# Binding a WGR domain from Leptospira

A glutamine on a strand of the target, the WGR domain protein from Leptospira, sits among the hydrogen-bonding loops of an antibody light chain. The binder is an Fv, with heavy and light chains each numbered sequentially. Every structure and binding effect described here is computed, and none is measured.

Target sequence: MKHYLTFQDDKSDKFWQIEVSENSFTVTYGKTGTSGQTQIKTFDDKEICLKEAKKLISEKLKKVM

Starting design: VH: EVKLVESGGGLVKPGGSLKLSCAASGFALRRSLVSWVRQTADKRLEWVASIHVKGITYYSGSVKGRFTISRDIARNILYLQMSSLRSEDTAMYYCARTVYRYDALYYWGQGTLVTVSA VL: DVVVTQTPLSLPVSLGDQASISCRSSQSLVDWNGTQNLEWYLQKPGQSPKLLIYKASNRASGVPDRFSGSGSGTDFTLKISRVEAEDLGVYYCFQTLNVYQTFGGGTKLEIK

Structure prediction before any mutation:
Amino acid sequence: MKHYLTFQDDKSDKFWQIEVSENSFTVTYGKTGTSGQTQIKTFDDKEICLKEAKKLISEKLKKVM
Amino acid sequence: EVKLVESGGGLVKPGGSLKLSCAASGFALRRSLVSWVRQTADKRLEWVASIHVKGITYYSGSVKGRFTISRDIARNILYLQMSSLRSEDTAMYYCARTVYRYDALYYWGQGTLVTVSA
Amino acid sequence: DVVVTQTPLSLPVSLGDQASISCRSSQSLVDWNGTQNLEWYLQKPGQSPKLLIYKASNRASGVPDRFSGSGSGTDFTLKISRVEAEDLGVYYCFQTLNVYQTFGGGTKLEIK
Repeated sequence: MKHYLTFQDDKSDKFWQIEVSENSFTVTYGKTGTSGQTQIKTFDDKEICLKEAKKLISEKLKKVM
Repeated sequence: EVKLVESGGGLVKPGGSLKLSCAASGFALRRSLVSWVRQTADKRLEWVASIHVKGITYYSGSVKGRFTISRDIARNILYLQMSSLRSEDTAMYYCARTVYRYDALYYWGQGTLVTVSA
Repeated sequence: DVVVTQTPLSLPVSLGDQASISCRSSQSLVDWNGTQNLEWYLQKPGQSPKLLIYKASNRASGVPDRFSGSGSGTDFTLKISRVEAEDLGVYYCFQTLNVYQTFGGGTKLEIK
């Protein structure tokens, strides 16, 4: 599962990406057009990981709007 | 019940190679984020390398290109292959496991000493 | 590279005193999710490091409530309200903003 979002305001153009794999997800974020910063979060099981990723995606989609 | 035991340290000449092992028990390396951290004689700590669930690896700039972190999933052993060793690589090498609850290095081994000397 | 700097390097105290250790980062440690990516570790003599504080202000299990972490962005503090003999050792801050991680130089807490 992979989602890529961009955020623009009067001062910045930023991206946020999440990719879920098994019990881990990778977030990459930063200024659009750059490689950004990378974080990886590891969970005890796949169900927790997916639940947290979906929650974060939902929160990020609200912020875009 | 979680246990990490490092081994394979020793004396090696500059330019030499050494492979460290970390035997893990009480958890599966396949689903874990595990790291090597080293401590020099002046007590400074340095993160060395991490291997993530899908085998994605990251290295500190000081060791990148010379060290390789790897794991044997079946035997539940974490490795650090060190090559082109330098005197500044002399340190106590720890393996450590990140725990989901804290997202931090919660479990640590006792360390294995690597000495790089002519 | 994210650099974290600890002060002081040595902190002599009397038992029962309050102790305060500073950790300052070259960059903000706040991530996209608002998390403060700073941890504190204690290494007692002859032992491996032990997690005290995660996400700047949360105590790990079994850590006494006399330990508290605070701060945000680039400026973080570890406080010990009443130092006990078991608290002696070297304290490290550790930044985990991204996949490349950095320890502070350490602060030795010792009896004066």

Residues marked heavy or light belong to the binder, and those they contact belong to the target. That glutamine, Q39, hydrogen-bonds with light D31, light W32 and the backbone of light L97. The heavy chain covers target I40 and its surroundings. Each mutant is made from the best design so far and compared with it.

## The first loop of each chain

What follows from heavy R to K at position 30, L to N at 33 and V to T at 53, with light D to L at 31? The modelled interface deteriorates sharply, leaving no reliable pose. Originally heavy R30 pairs with E22, heavy L33 grazes T42, heavy V53 rests on N23, S24 and T42, and light D31 bonds to Q39. Leucine's side chain cannot form that bond, though no single mutation can be blamed.

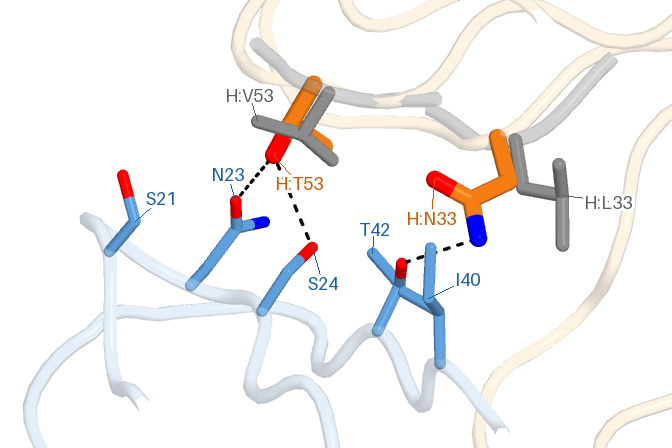
Heavy V to T at 53 and L to N at 33 near target S21, N23, S24, I40 and T42, with old side chains gray, new ones orange and the target blue. In every panel, a dashed line is a polar contact in that particular model; the description keeps to bonds found in a majority of the models.

How about heavy R to F at position 30, Y to D at 58 and D to Y at 103, with light V to I at 99? This is predicted to destabilize the complex severely, and the pose is uncertain. Heavy R30 and D103 give up the charges that pair with E22 and K41, while heavy Y58 and light V99 both change where they meet I40. Any of these could contribute.

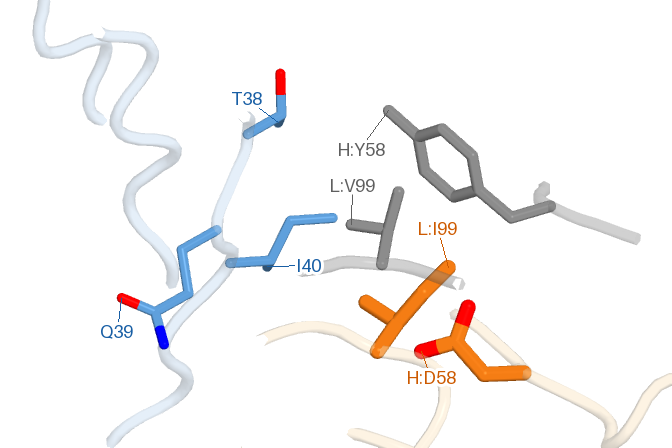
Light V to I at 99 and heavy Y to D at 58, with target T38, Q39 and I40.

What of heavy R to S at position 30 with light D to N at 31? The mutant comes out far behind in the prediction, again without a dependable pose. Serine cannot make the salt bridge to E22, and asparagine replaces one of the oxygens available to Q39 with a hydrogen-bond donor. Their effects cannot be separated.

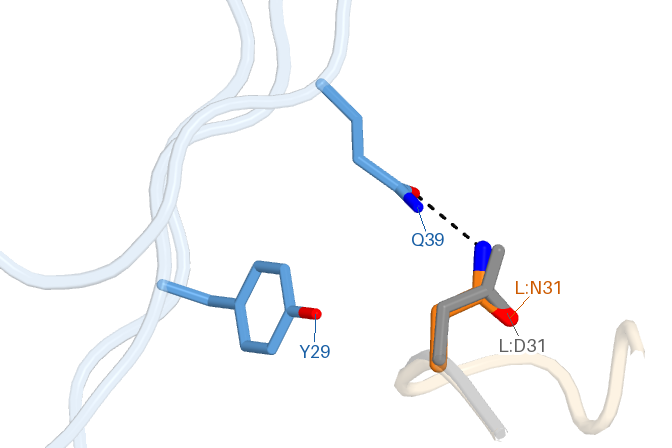
Light D to N at 31, with target Y29 and Q39.

## Along the strand from Q37 to T42

What does heavy H to Y at position 52, in CDR-H2, do? Predicted binding is essentially unchanged. Both rings lie against I40, suggesting that either covers this hydrophobic side chain adequately. Histidine stays.

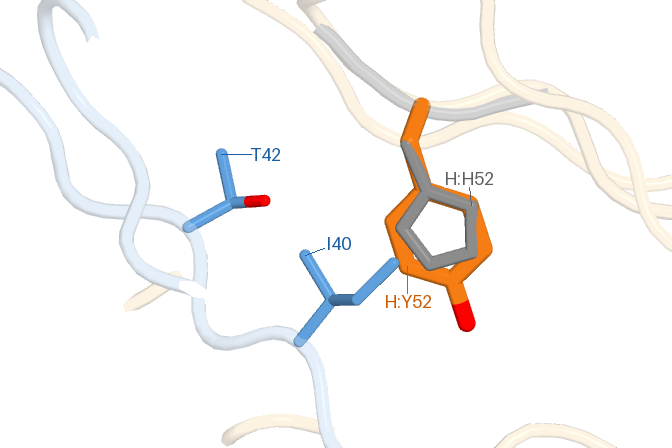
Heavy H to Y at 52, with target I40 and T42.

And light L to F at position 97, in CDR-L3? It is predicted to diminish binding. The backbone bond to Q39 survives and the ring adds packing against Q37, so the contacts do not explain the setback.

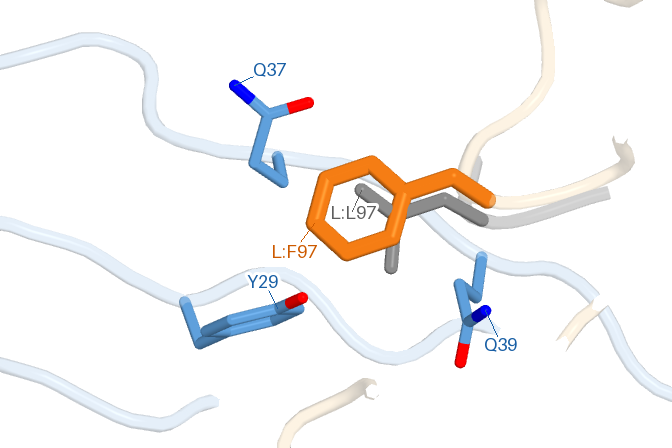
Light L to F at 97, with target Y29, Q37 and Q39.

How does heavy L to H at position 33, in CDR-H1, fare? The modelled interface improves, and the mutation is kept. Both residues only brush T42, while heavy V53 loses N23 and T42 and heavy K54 loses S21. A polar ring may suit a neighboring threonine, but the contacts offer no clear reason for the gain.

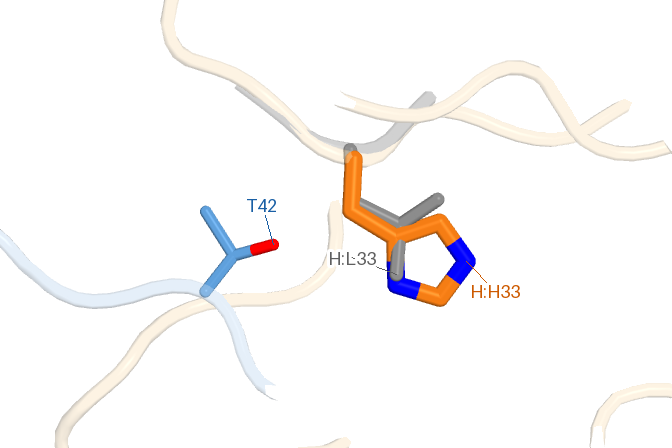
Heavy L to H at 33, with target T42.

## The heavy-chain loops, from N23 to D44

What happens with heavy Y to H at position 100 and light N to R at 37? The pair comes out behind in the prediction. The smaller CDR-H3 ring keeps F43 but loses D44. Light N37 grazes Q39 and K41, whereas arginine grazes only Q39. Reduced coverage, or a positive charge near K41, could be responsible.

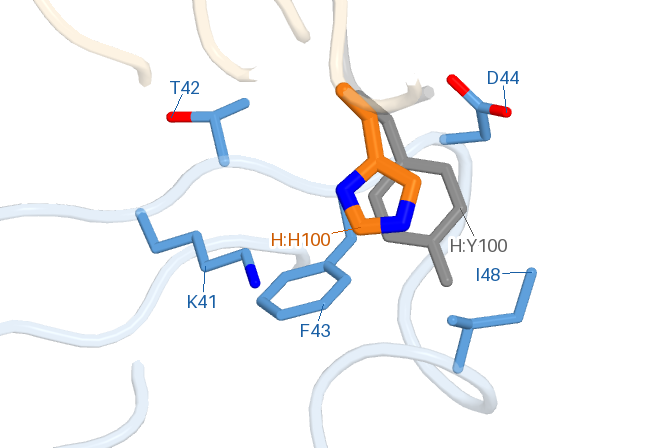
Heavy Y to H at 100, with target K41, T42, F43, D44 and I48.

What about heavy R to K at position 30, R to S at 31, H to Y at 52 and L to R at 105? Together they are predicted to stabilize the complex, and all are carried forward. Heavy S31 keeps the backbone bond to N23 without arginine's packing, heavy Y52 still covers I40, and heavy K54 regains S21. Position 105 makes no lasting contact either way. The source of the gain is unclear, but heavy K30 drops the salt bridge to E22, which therefore appears dispensable.

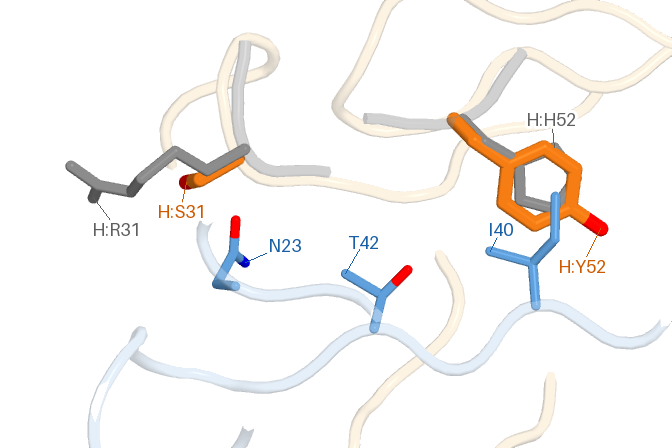
Heavy R to S at 31 and H to Y at 52, with target N23, I40 and T42.

## Around Q39 and W16

What comes of light D to H at position 31 and V to L at 99? Predicted binding diminishes greatly, and no convincing pose emerges. Histidine replaces the carboxylate that bonds to Q39. Light V99 bonds backbone to backbone with T38 and nestles against T38 and I40, an arrangement the longer leucine might disturb.

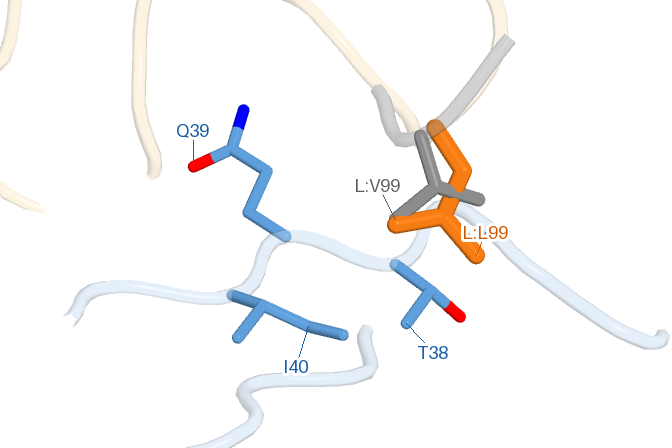
Light V to L at 99, with target T38, Q39 and I40.

How do heavy Y to V at position 52 and light D to Y at 31 fare? The modelled interface deteriorates badly. Heavy V52 still touches I40. Light Y31 gives up Q39 to bond with W16 and lie on Y29. Light W32 loses V27, Y29 and its bond to Q39, meeting E59 and K63 instead. The tyrosine seems to crowd it out, and a new bond from light N37 to Q39 does not compensate.

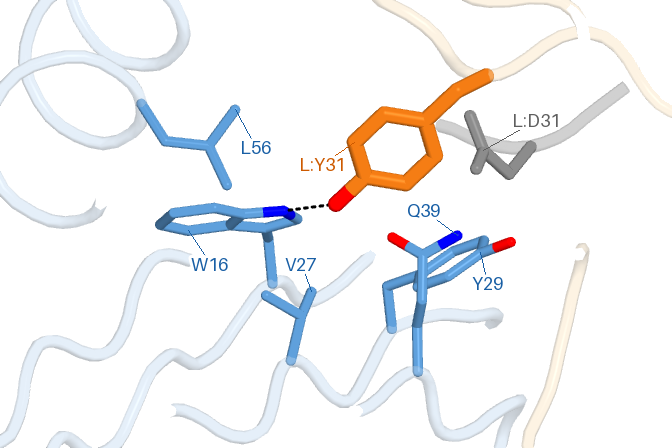
Light D to Y at 31, with target W16, V27, Y29, Q39 and L56.

What if heavy Y to V at position 52, V to S at 53 and Y to S at 58 accompany light W to I at 32? The complex is predicted to be greatly destabilized, with no trustworthy pose. Light W32 lies against W16, V27, Y29, L56 and K60, and isoleucine offers neither its broad ring nor a donor for Q39. The heavy mutations also shrink the side chains over I40 and S24, so the cause may be shared.

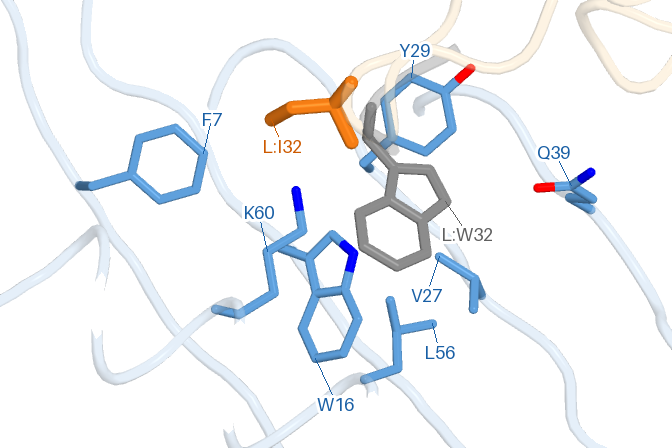
Light W to I at 32, with target F7, W16, V27, Y29, Q39, L56 and K60.

## The rim and the first loops

What is the effect of heavy I to Q at position 56 and T to V at 98? They are predicted to boost binding, and both are kept. In CDR-H2, glutamine brushes T26 as well as the I40 that isoleucine grazes. In CDR-H3, valine just reaches T42, where threonine has no lasting contact. The benefit may be indirect: heavy R101 gains a salt bridge to D44 and light N33 a bond to E59, although light D31 loses its packing on Q39.

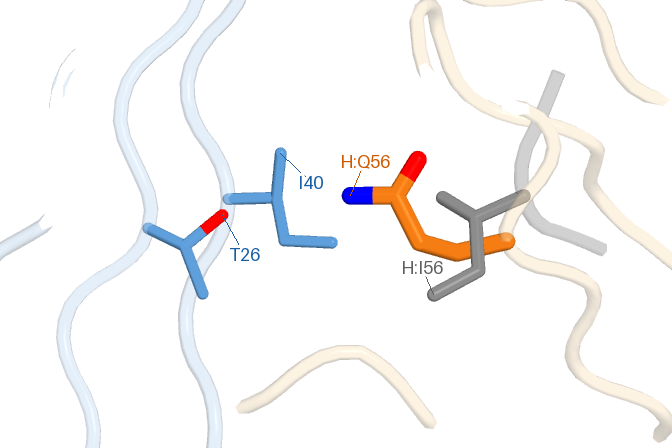
Heavy I to Q at 56, with target T26 and I40.

What does light D to G at position 31 do alone? It comes out behind in the prediction. Glycine loses the bond to Q39 and only skims Y29, while light N33 loses a bond to K63. Aspartate probably both holds Q39 and helps position CDR-L1.

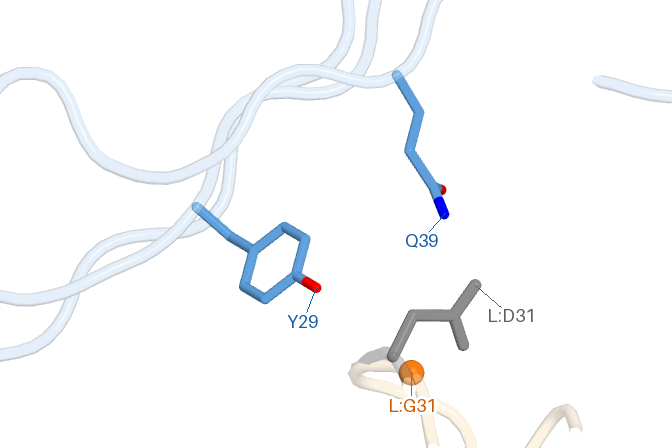
Light D to G at 31, with target Y29 and Q39.

And heavy S to L at position 31? The prediction is about level, so serine stays. Leucine keeps the bond to N23 and adds packing on E22, while light N33 loses its bond to E59. The tolerance may reflect that the N23 bond uses the binder's backbone.

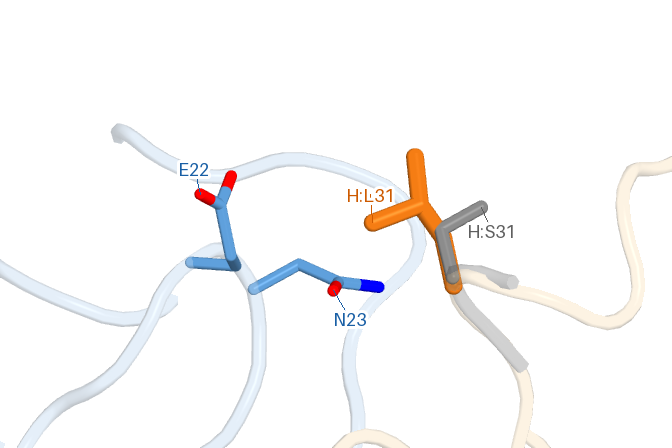
Heavy S to L at 31, with target E22 and N23.

## Across the strand from Q37 to D44

What follows from heavy Y to S at position 52 and Y to W at 100, with light N to A at 37 and N to D at 98? The modelled interface deteriorates markedly. Heavy S52 scarcely reaches I40, and heavy W100 keeps K41 and the backbone bond to T42 but loses F43. Light A37 no longer grazes Q39. Light D98 trades its bond with Q37 for packing there and a bond to the T38 backbone. Light T96 gains a backbone bond to Q39, but heavy H33 loses T42, and light N33 loses E59 and K63. These scattered losses may add up.

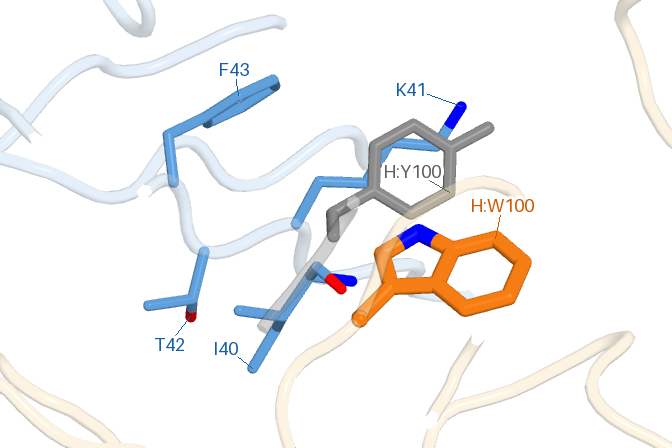
Heavy Y to W at 100, with target I40, K41, T42 and F43.

How about heavy K to R at position 30, H to W at 33, Q to I at 56 and V to T at 98? The mutant falls far behind in the prediction, despite restoring the E22 salt bridge and some packing by heavy V53 and Y100. Heavy H33, by now settled against T42, becomes a tryptophan that only grazes I40 and T42. Positions 56 and 98 lose their faint contacts, heavy R97 loses its salt bridge to D44, and heavy V99 leaves F43 and D44. The bulkier ring, the reversions or both may unseat CDR-H3.

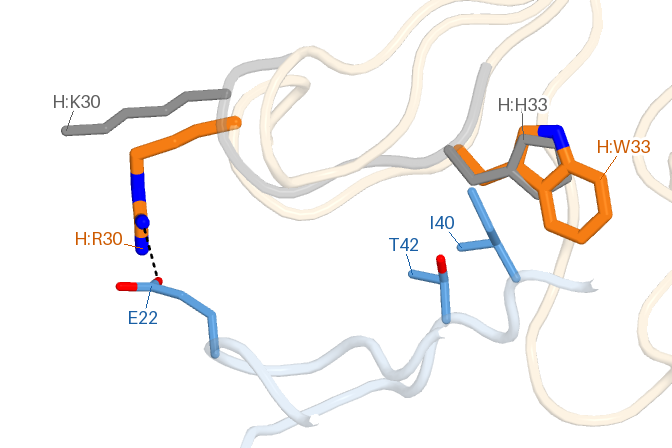
Heavy H to W at 33 and K to R at 30, with target E22, I40 and T42.

What of heavy S to A at position 31, Y to I at 52 and Y to W at 58, with light N to D at 98? They are predicted to diminish binding substantially. Heavy A31 and I52 keep N23 and I40 respectively, but heavy W58 moves from I40 to T38. Light D98 touches Q37 without bonding, and light N33 loses E59. Less cover on I40 and the missing bonds may outweigh new Q39 contacts from light D31 and N37.

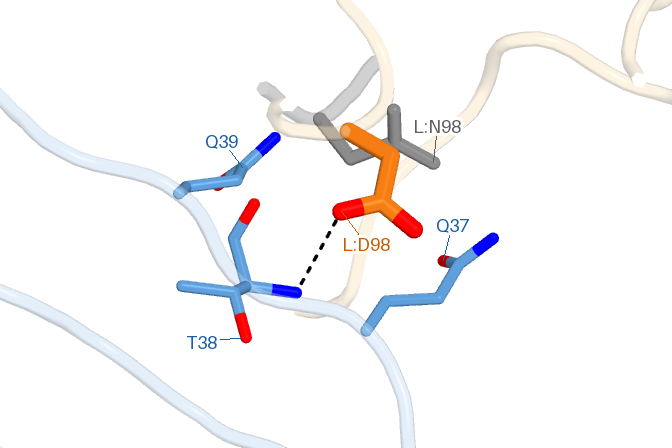
Light N to D at 98, with target Q37, T38 and Q39.

## What the target wants

The best design overall comes out far ahead of the start, with a confidently predicted interface. It carries heavy K30, S31, H33, Y52, Q56, V98 and R105, and the original light chain.

Final design: VH: EVKLVESGGGLVKPGGSLKLSCAASGFALKSSHVSWVRQTADKRLEWVASIYVKGQTYYSGSVKGRFTISRDIARNILYLQMSSLRSEDTAMYYCARVVYRYDARYYWGQGTLVTVSA VL: DVVVTQTPLSLPVSLGDQASISCRSSQSLVDWNGTQNLEWYLQKPGQSPKLLIYKASNRASGVPDRFSGSGSGTDFTLKISRVEAEDLGVYYCFQTLNVYQTFGGGTKLEIK

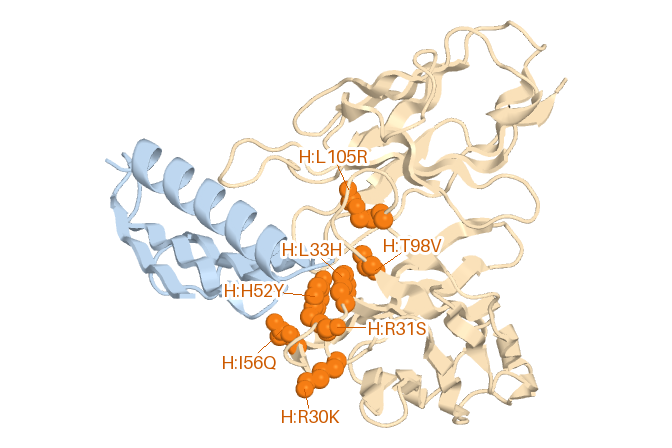
The final complex, with the target pale blue, the binder pale orange and side chains that differ from the start as orange spheres.

The predictions favor a broad aromatic ring at light 32, against target W16, V27, Y29, L56 and K60, and a small hydrogen-bond acceptor, aspartate, at light 31 for Q39. Every mutant replacing that aspartate falls behind, though only glycine is tried alone. Light N33 bonds to E59 and K63, light N98 to Q37, and the backbones of light L97 and V99 to Q39 and T38.

On the heavy chain, they favor rings at 52 and 58 over I40, histidine at 33 beside T42, and tyrosine at 100 against K41 and F43. Positive heavy R97 and R101 pair with D44, and heavy K54 with E19. Heavy 31 tolerates different side chains, and the E22 salt bridge appears optional.

The predictions argue against phenylalanine at light 97 and, less certainly because other mutations come along, against bulk at light 31 or heavy 33, aspartate at light 98 and thinner cover over I40.